Interviewer: Which surface does this 93-residue minibinder cover on its target, a NIPSNAP protein from Bradyrhizobium?

The target sequence is: MPAVIMQFVSHPRPGSDLATVLQLAKEGATLWKKHGADVSYWSVIGGEVGNYAFVARFDSVEAYGRTLASLGADPAFVEFQAKRLKAGQSDWVRSNVAIQVDL

The starting binder is: SKILRELERLKRQQENGEITAKGMVETLKRLKREEKNPKIKKSLQKAIDQAEAIIELAQPDGDKSVPDQELVQLLVFYVYKAQAAAEIILANQ

Designer: It covers a helical stretch of the target, roughly V61 to K86, and neighboring strand residues including M6, W92, S95 and V97, mainly through its own third and fourth helices. Every complex here is a model, and every binding outcome is computed from those models rather than measured. Each trial is compared with the parent, meaning the best design so far.

Interviewer: What does Q50H do in the binder's third helix?

Designer: It is expected to reduce affinity greatly. The glutamine makes a hydrogen bond to the backbone of target G72, whereas the histidine variant cannot be placed reliably on the target. A shorter, stiffer side chain may be unable to reach that backbone at a suitable angle. Q50 stays.

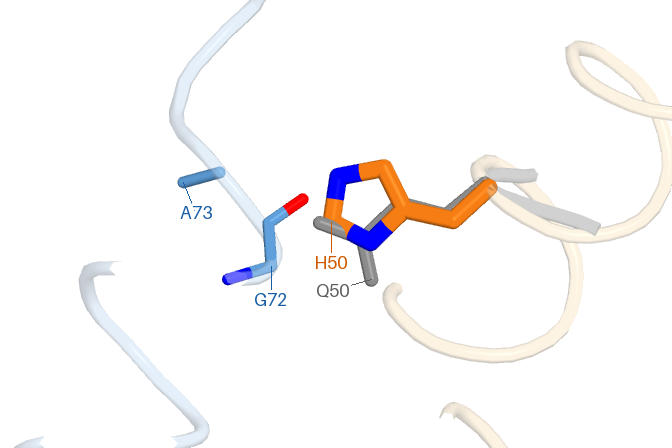
Q50H is shown near target G72 and A73, with the old side chain gray, the new one orange and target residues blue. The close-ups each come from a single predicted structure, whose polar contacts are dashed; the description keeps to bonds found in a majority of the models.

Interviewer: And Q73H, in the fourth helix?

Designer: Predicted affinity is about unchanged. The glutamine rests against target W92, and histidine keeps that contact while adding hydrogen bonds to target W92 and S95. However, the salt bridge between binder E70 and target R13 disappears, so gain and loss may cancel. The starting design remains the parent.

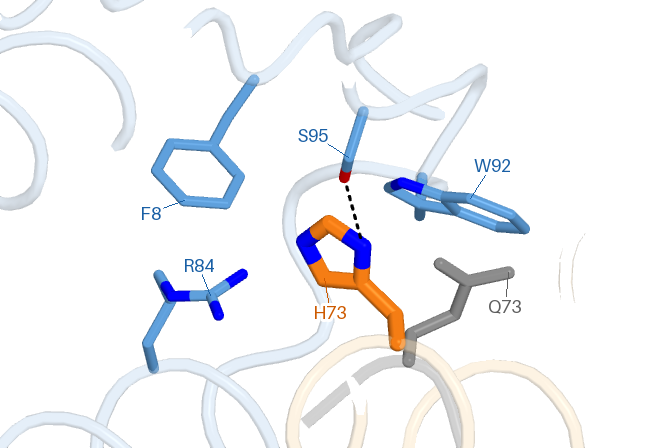
Q73H is shown with target F8, R84, W92 and S95.

Interviewer: How does I54L fare, in the third helix?

Designer: This variant is predicted to bind much more tightly, and it becomes the parent. Leucine lies against target V78 and Q81, just as isoleucine does, and binder Q50 now also sits snugly against target G72. Moving the branch away from the backbone generally suits a helix and may improve the fit, though the contacts alone hardly explain so large a gain.

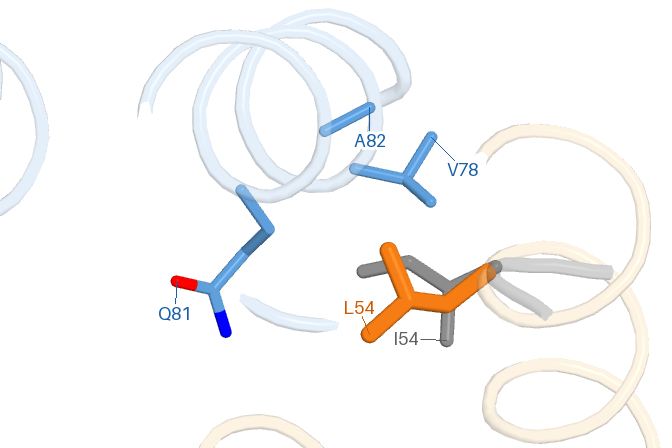
I54L appears beside target V78, Q81 and A82.

Interviewer: With L54 carried forward, what about K81W in the fourth helix?

Designer: It is expected to reduce affinity, so K81 stays. The lysine lies along target L68 and A69, while tryptophan meets target V97 instead and the binder shifts. New contacts form with target K86 and S95, but binder F77 loses target W32 and L68. Those gains apparently do not repay the lost hydrophobic packing.

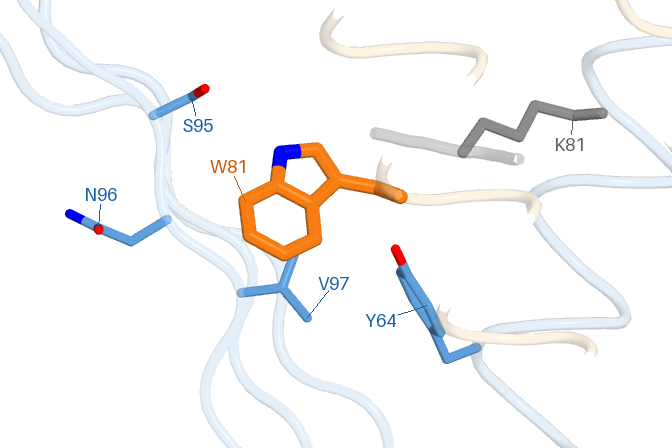
K81W is shown with target Y64, S95, N96 and V97, the old binder laid onto the new pose.

Interviewer: What happens with L71M in the same binder helix?

Designer: The prediction is that it binds far more weakly. The leucine only grazes target L85. Methionine makes fuller contact there, and binder L57 gains a backbone hydrogen bond to target K86. These added contacts do not explain the decline, and the leucine is kept.

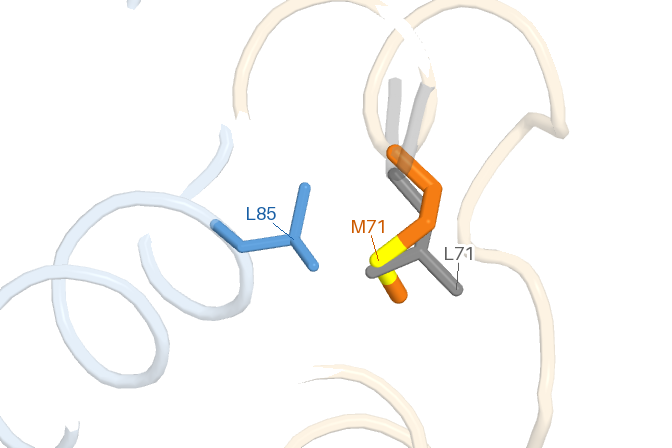
L71M is drawn next to target L85.

Interviewer: And I88F, toward the end of that helix?

Designer: That substitution is expected to reduce affinity sharply. The isoleucine touches target V61, a pairing of compact hydrophobic side chains, and phenylalanine leaves the modeled complex uncertain. The ring may be too bulky for this edge of the interface.

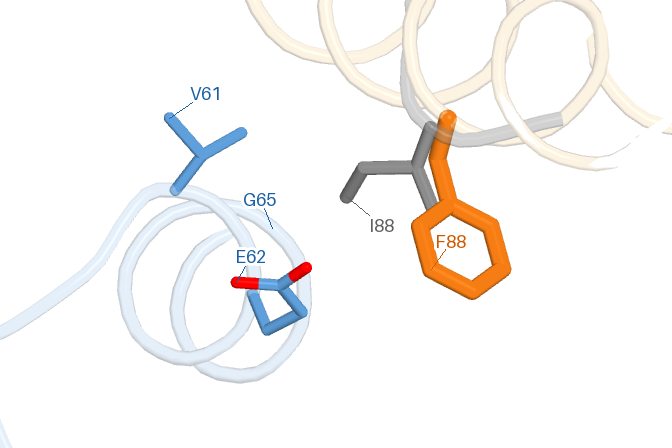
I88F is shown with target V61, E62 and G65.

Interviewer: Turning to the binder's first helix, what does Q14F do?

Designer: The variant is predicted to bind much more weakly. In the parent, the glutamine leans on target W92, but phenylalanine finds no lasting partner. Packing is also lost between binder Q50, L54 and L57 and target G72, Q81 and V78, respectively. This suggests that a change in the first helix can disturb how the third one sits.

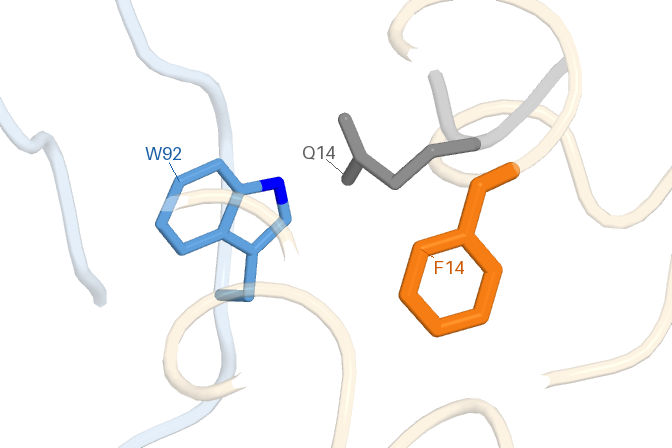
Q14F appears with target W92.

Interviewer: What about its neighbor, with E15I?

Designer: E15I is expected to reduce affinity greatly. The glutamate only brushes target W92 and S95, yet with isoleucine no dependable binding arrangement emerges. A branched hydrophobic residue may be a poor substitute for a charged one at this margin.

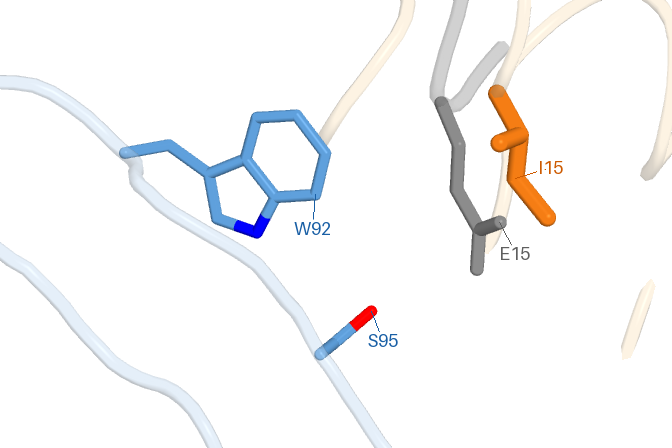
E15I is shown near target W92 and S95.

Interviewer: And E15R, which reverses the charge?

Designer: It too is predicted to bind far more weakly. The light contacts with target W92 and S95 again give way to an uncertain complex. Since neither a hydrophobic nor a positive side chain serves, the negative charge may matter, although the contacts do not show why. Binder E15 stays.

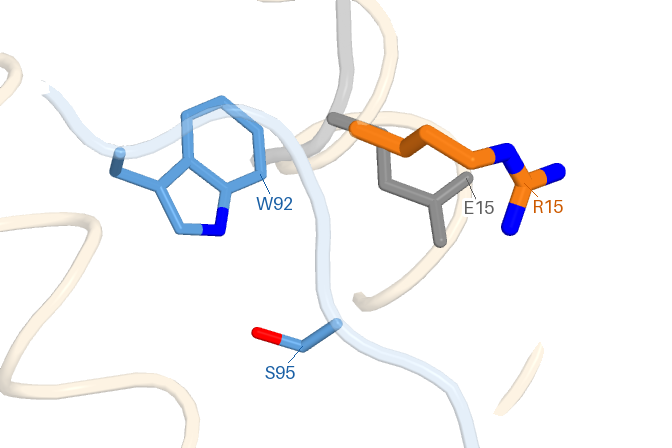
E15R is drawn with target W92 and S95.

Interviewer: Back in the fourth helix, how does Y80W turn out?

Designer: A large reduction in affinity is expected. The tyrosine nestles against target M6, S95 and V97, with hydrogen bonds to both the backbone and side chain of S95. The tryptophan variant has no trustworthy placement. Its larger ring system lacks the hydroxyl and probably cannot reproduce that mix of shape and polarity against the strands.

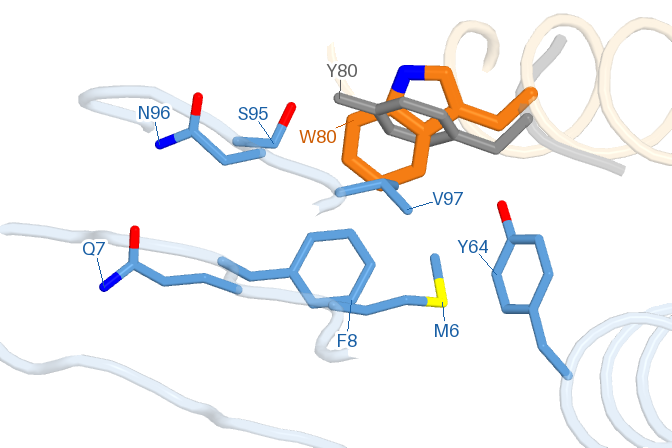
Y80W is shown among target residues including M6, Y64, S95 and V97.

Interviewer: What is the outcome of L7I, in the first helix?

Designer: It is predicted to bind much more weakly. The leucine has no persistent contact with the target, yet isoleucine leaves the binder's position in doubt. Interface contacts cannot explain this. One possibility is that branching near the backbone upsets the binder's own helix or core.

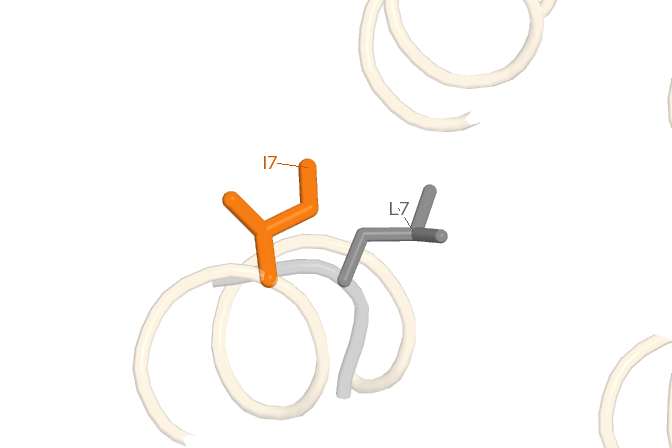
L7I is shown with the variant laid onto the earlier design's pose and no target residue close enough to draw.

Interviewer: What does E70W do, early in the fourth helix?

Designer: It is expected to reduce affinity severely. The glutamate forms a salt bridge with target R13 while also lying near the like-charged target D91. Tryptophan removes the charge and adds bulk, and the model no longer settles on a convincing complex. Either change could be responsible.

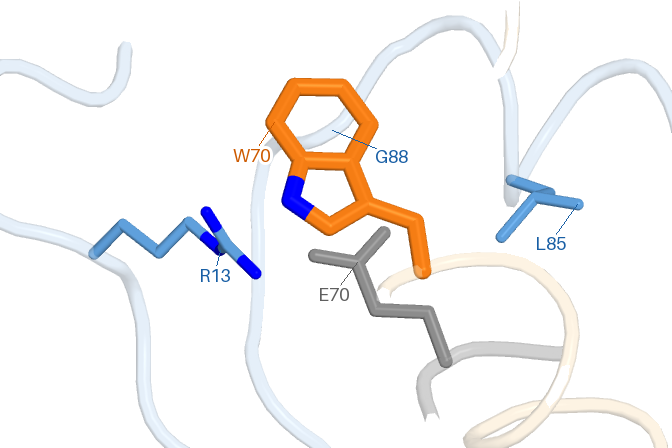
E70W appears with target R13, L85 and G88.

Interviewer: And E70I at the same position?

Designer: Again the binder is predicted to bind far more weakly. Isoleucine cannot pair with target R13 as glutamate does, and its complex is also uncertain. Because it is much smaller than tryptophan, bulk alone is an unlikely explanation.

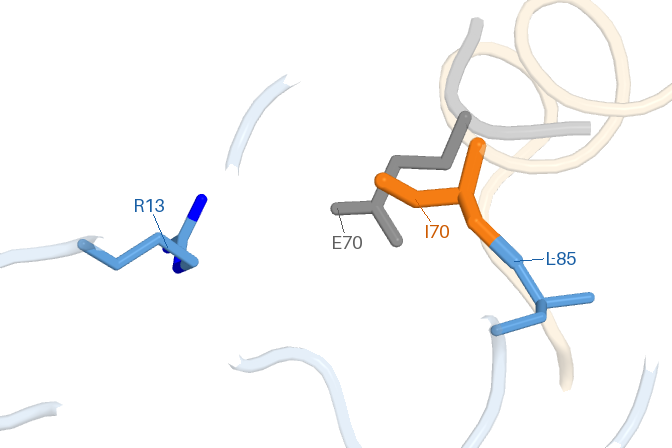
E70I is shown beside target R13 and L85.

Interviewer: How about E70Q?

Designer: This is also expected to reduce affinity greatly. Glutamine keeps nearly the same shape without the charge, and still no reliable placement results. Together, these trials suggest that attraction to target R13 outweighs any repulsion from target D91, so E70 stays.

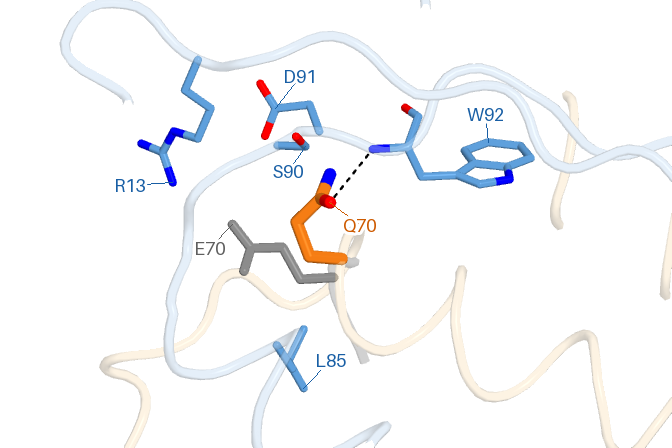
E70Q is drawn with target R13, L85, S90, D91 and W92.

Interviewer: A turn further along the helix, what does Q73Y give?

Designer: It gives a variant predicted to bind much more weakly. Tyrosine lies against target W92, as the glutamine does, so the contacts offer no clear cause. With histidine roughly neutral on the earlier parent, the larger ring may simply exceed the room available.

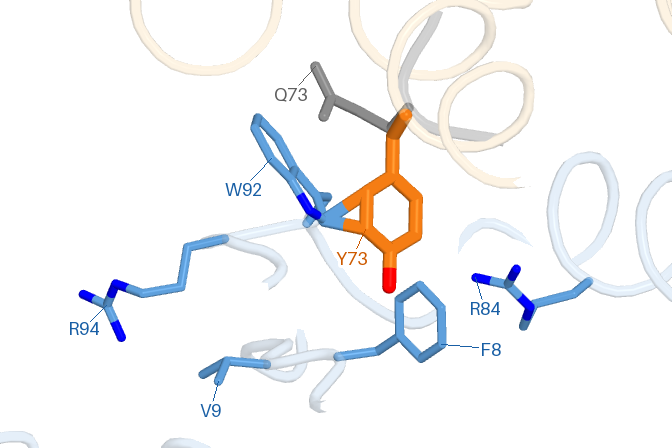
Q73Y is shown with target F8, V9, R84, W92 and R94.

Interviewer: And Q50V, in the third helix?

Designer: Valine is expected to reduce affinity. It still touches target G72 but cannot make glutamine's hydrogen bond to that backbone. The binder shifts, gaining contacts with target V78 and K86, while binder Q14, L57 and L74 lose target W92, A82 and L85, respectively. Taken with Q50H, this suggests that the glutamine's hydrogen bond helps hold the binder in register.

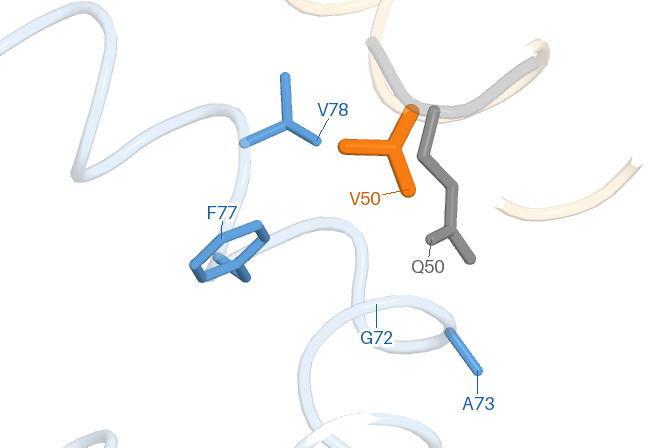
Q50V appears near target G72, A73, F77 and V78.

Interviewer: What happens with Q73N, in the fourth helix?

Designer: It is expected to enhance affinity greatly, and it joins I54L in the parent. Asparagine keeps glutamine's contact with target W92, so no new partner explains the gain. It carries the same amide on a shorter side chain. Given the histidine and tyrosine results, a compact polar group plausibly fits best beside that tryptophan.

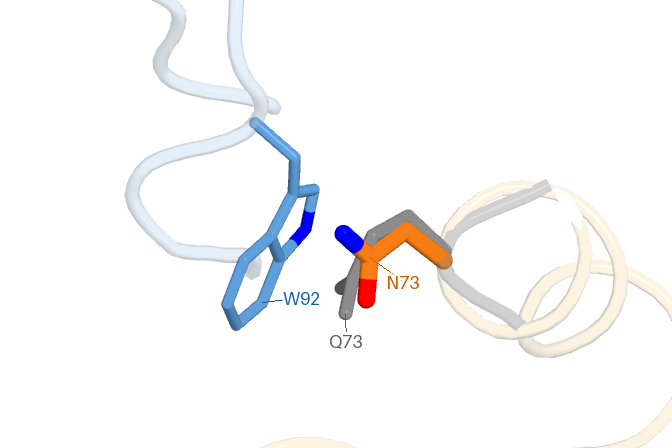
Q73N is shown next to target W92.

Interviewer: On that parent, what does the adjacent substitution L74A do?

Designer: The variant is predicted to bind more tightly and becomes the parent. Leucine contacts target Q81 and L85, whereas alanine keeps only L85. Meanwhile, binder L54 reaches target L85, and V66 in the binder's loop reaches target K86. Trimming the side chain to a small, helix-friendly one may let its neighbors settle closer.

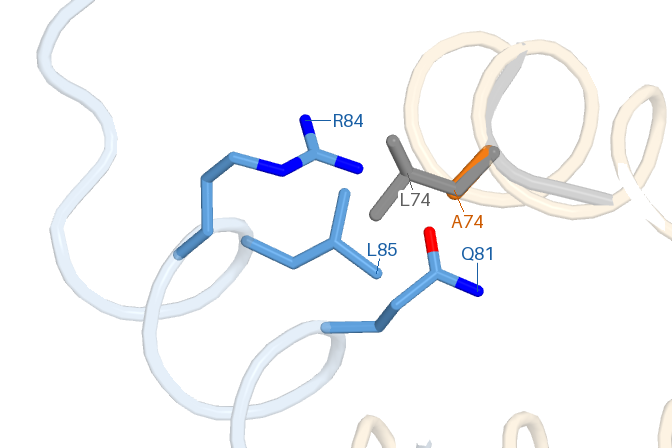
L74A is drawn with target Q81, R84 and L85.

Interviewer: And F77H, in the same binder helix?

Designer: It is expected to reduce affinity sharply and is not kept. The phenylalanine fills a pocket formed by target W32, L68, L71, G72 and the target's own F77. Histidine retains only the aromatic partners, target W32 and F77. Its smaller, more polar ring probably leaves this hydrophobic pocket underfilled.

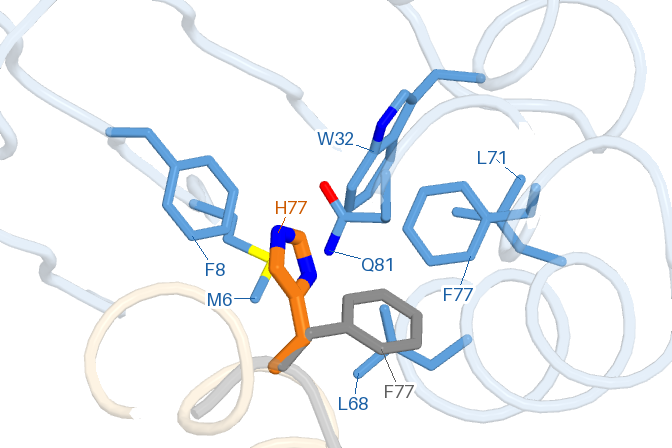
F77H is shown among target residues including W32, L68, L71 and F77.

Interviewer: Which design comes out best overall?

Designer: The one combining I54L, Q73N and L74A. It is predicted to bind much more tightly than the starting binder, and its interface is modeled with confidence.

Its sequence is: SKILRELERLKRQQENGEITAKGMVETLKRLKREEKNPKIKKSLQKAIDQAEALIELAQPDGDKSVPDQELVNALVFYVYKAQAAAEIILANQ

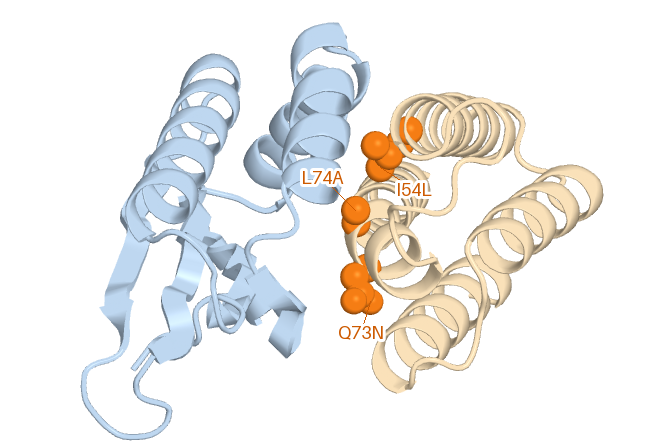
The whole final complex is shown with the target pale blue, the binder pale orange and the side chains that differ from the start as orange spheres.

Interviewer: So what does this target want from a binder?

Designer: The predictions favor an aromatic center, with binder F77 in the hydrophobic pocket by target W32 and L68, and binder Y80 against the strands, hydrogen bonded to the backbone of target S95. Around that center they favor specific polar partners: glutamine at binder position 50 for the backbone of target G72, and glutamate at 70 for target R13. Elsewhere on the binder they prefer modest side chains, with leucine at 54 along target V78 to L85, asparagine at 73 beside target W92, and alanine at 74 against target L85.

They disfavor larger aromatic rings at binder positions 14, 80, 81 and 88, tyrosine at 73, a polar ring at 77, and removal of the charge at 70. They also favor keeping binder L7, E15 and L71, where little or no target contact does not mean that a substitution is harmless.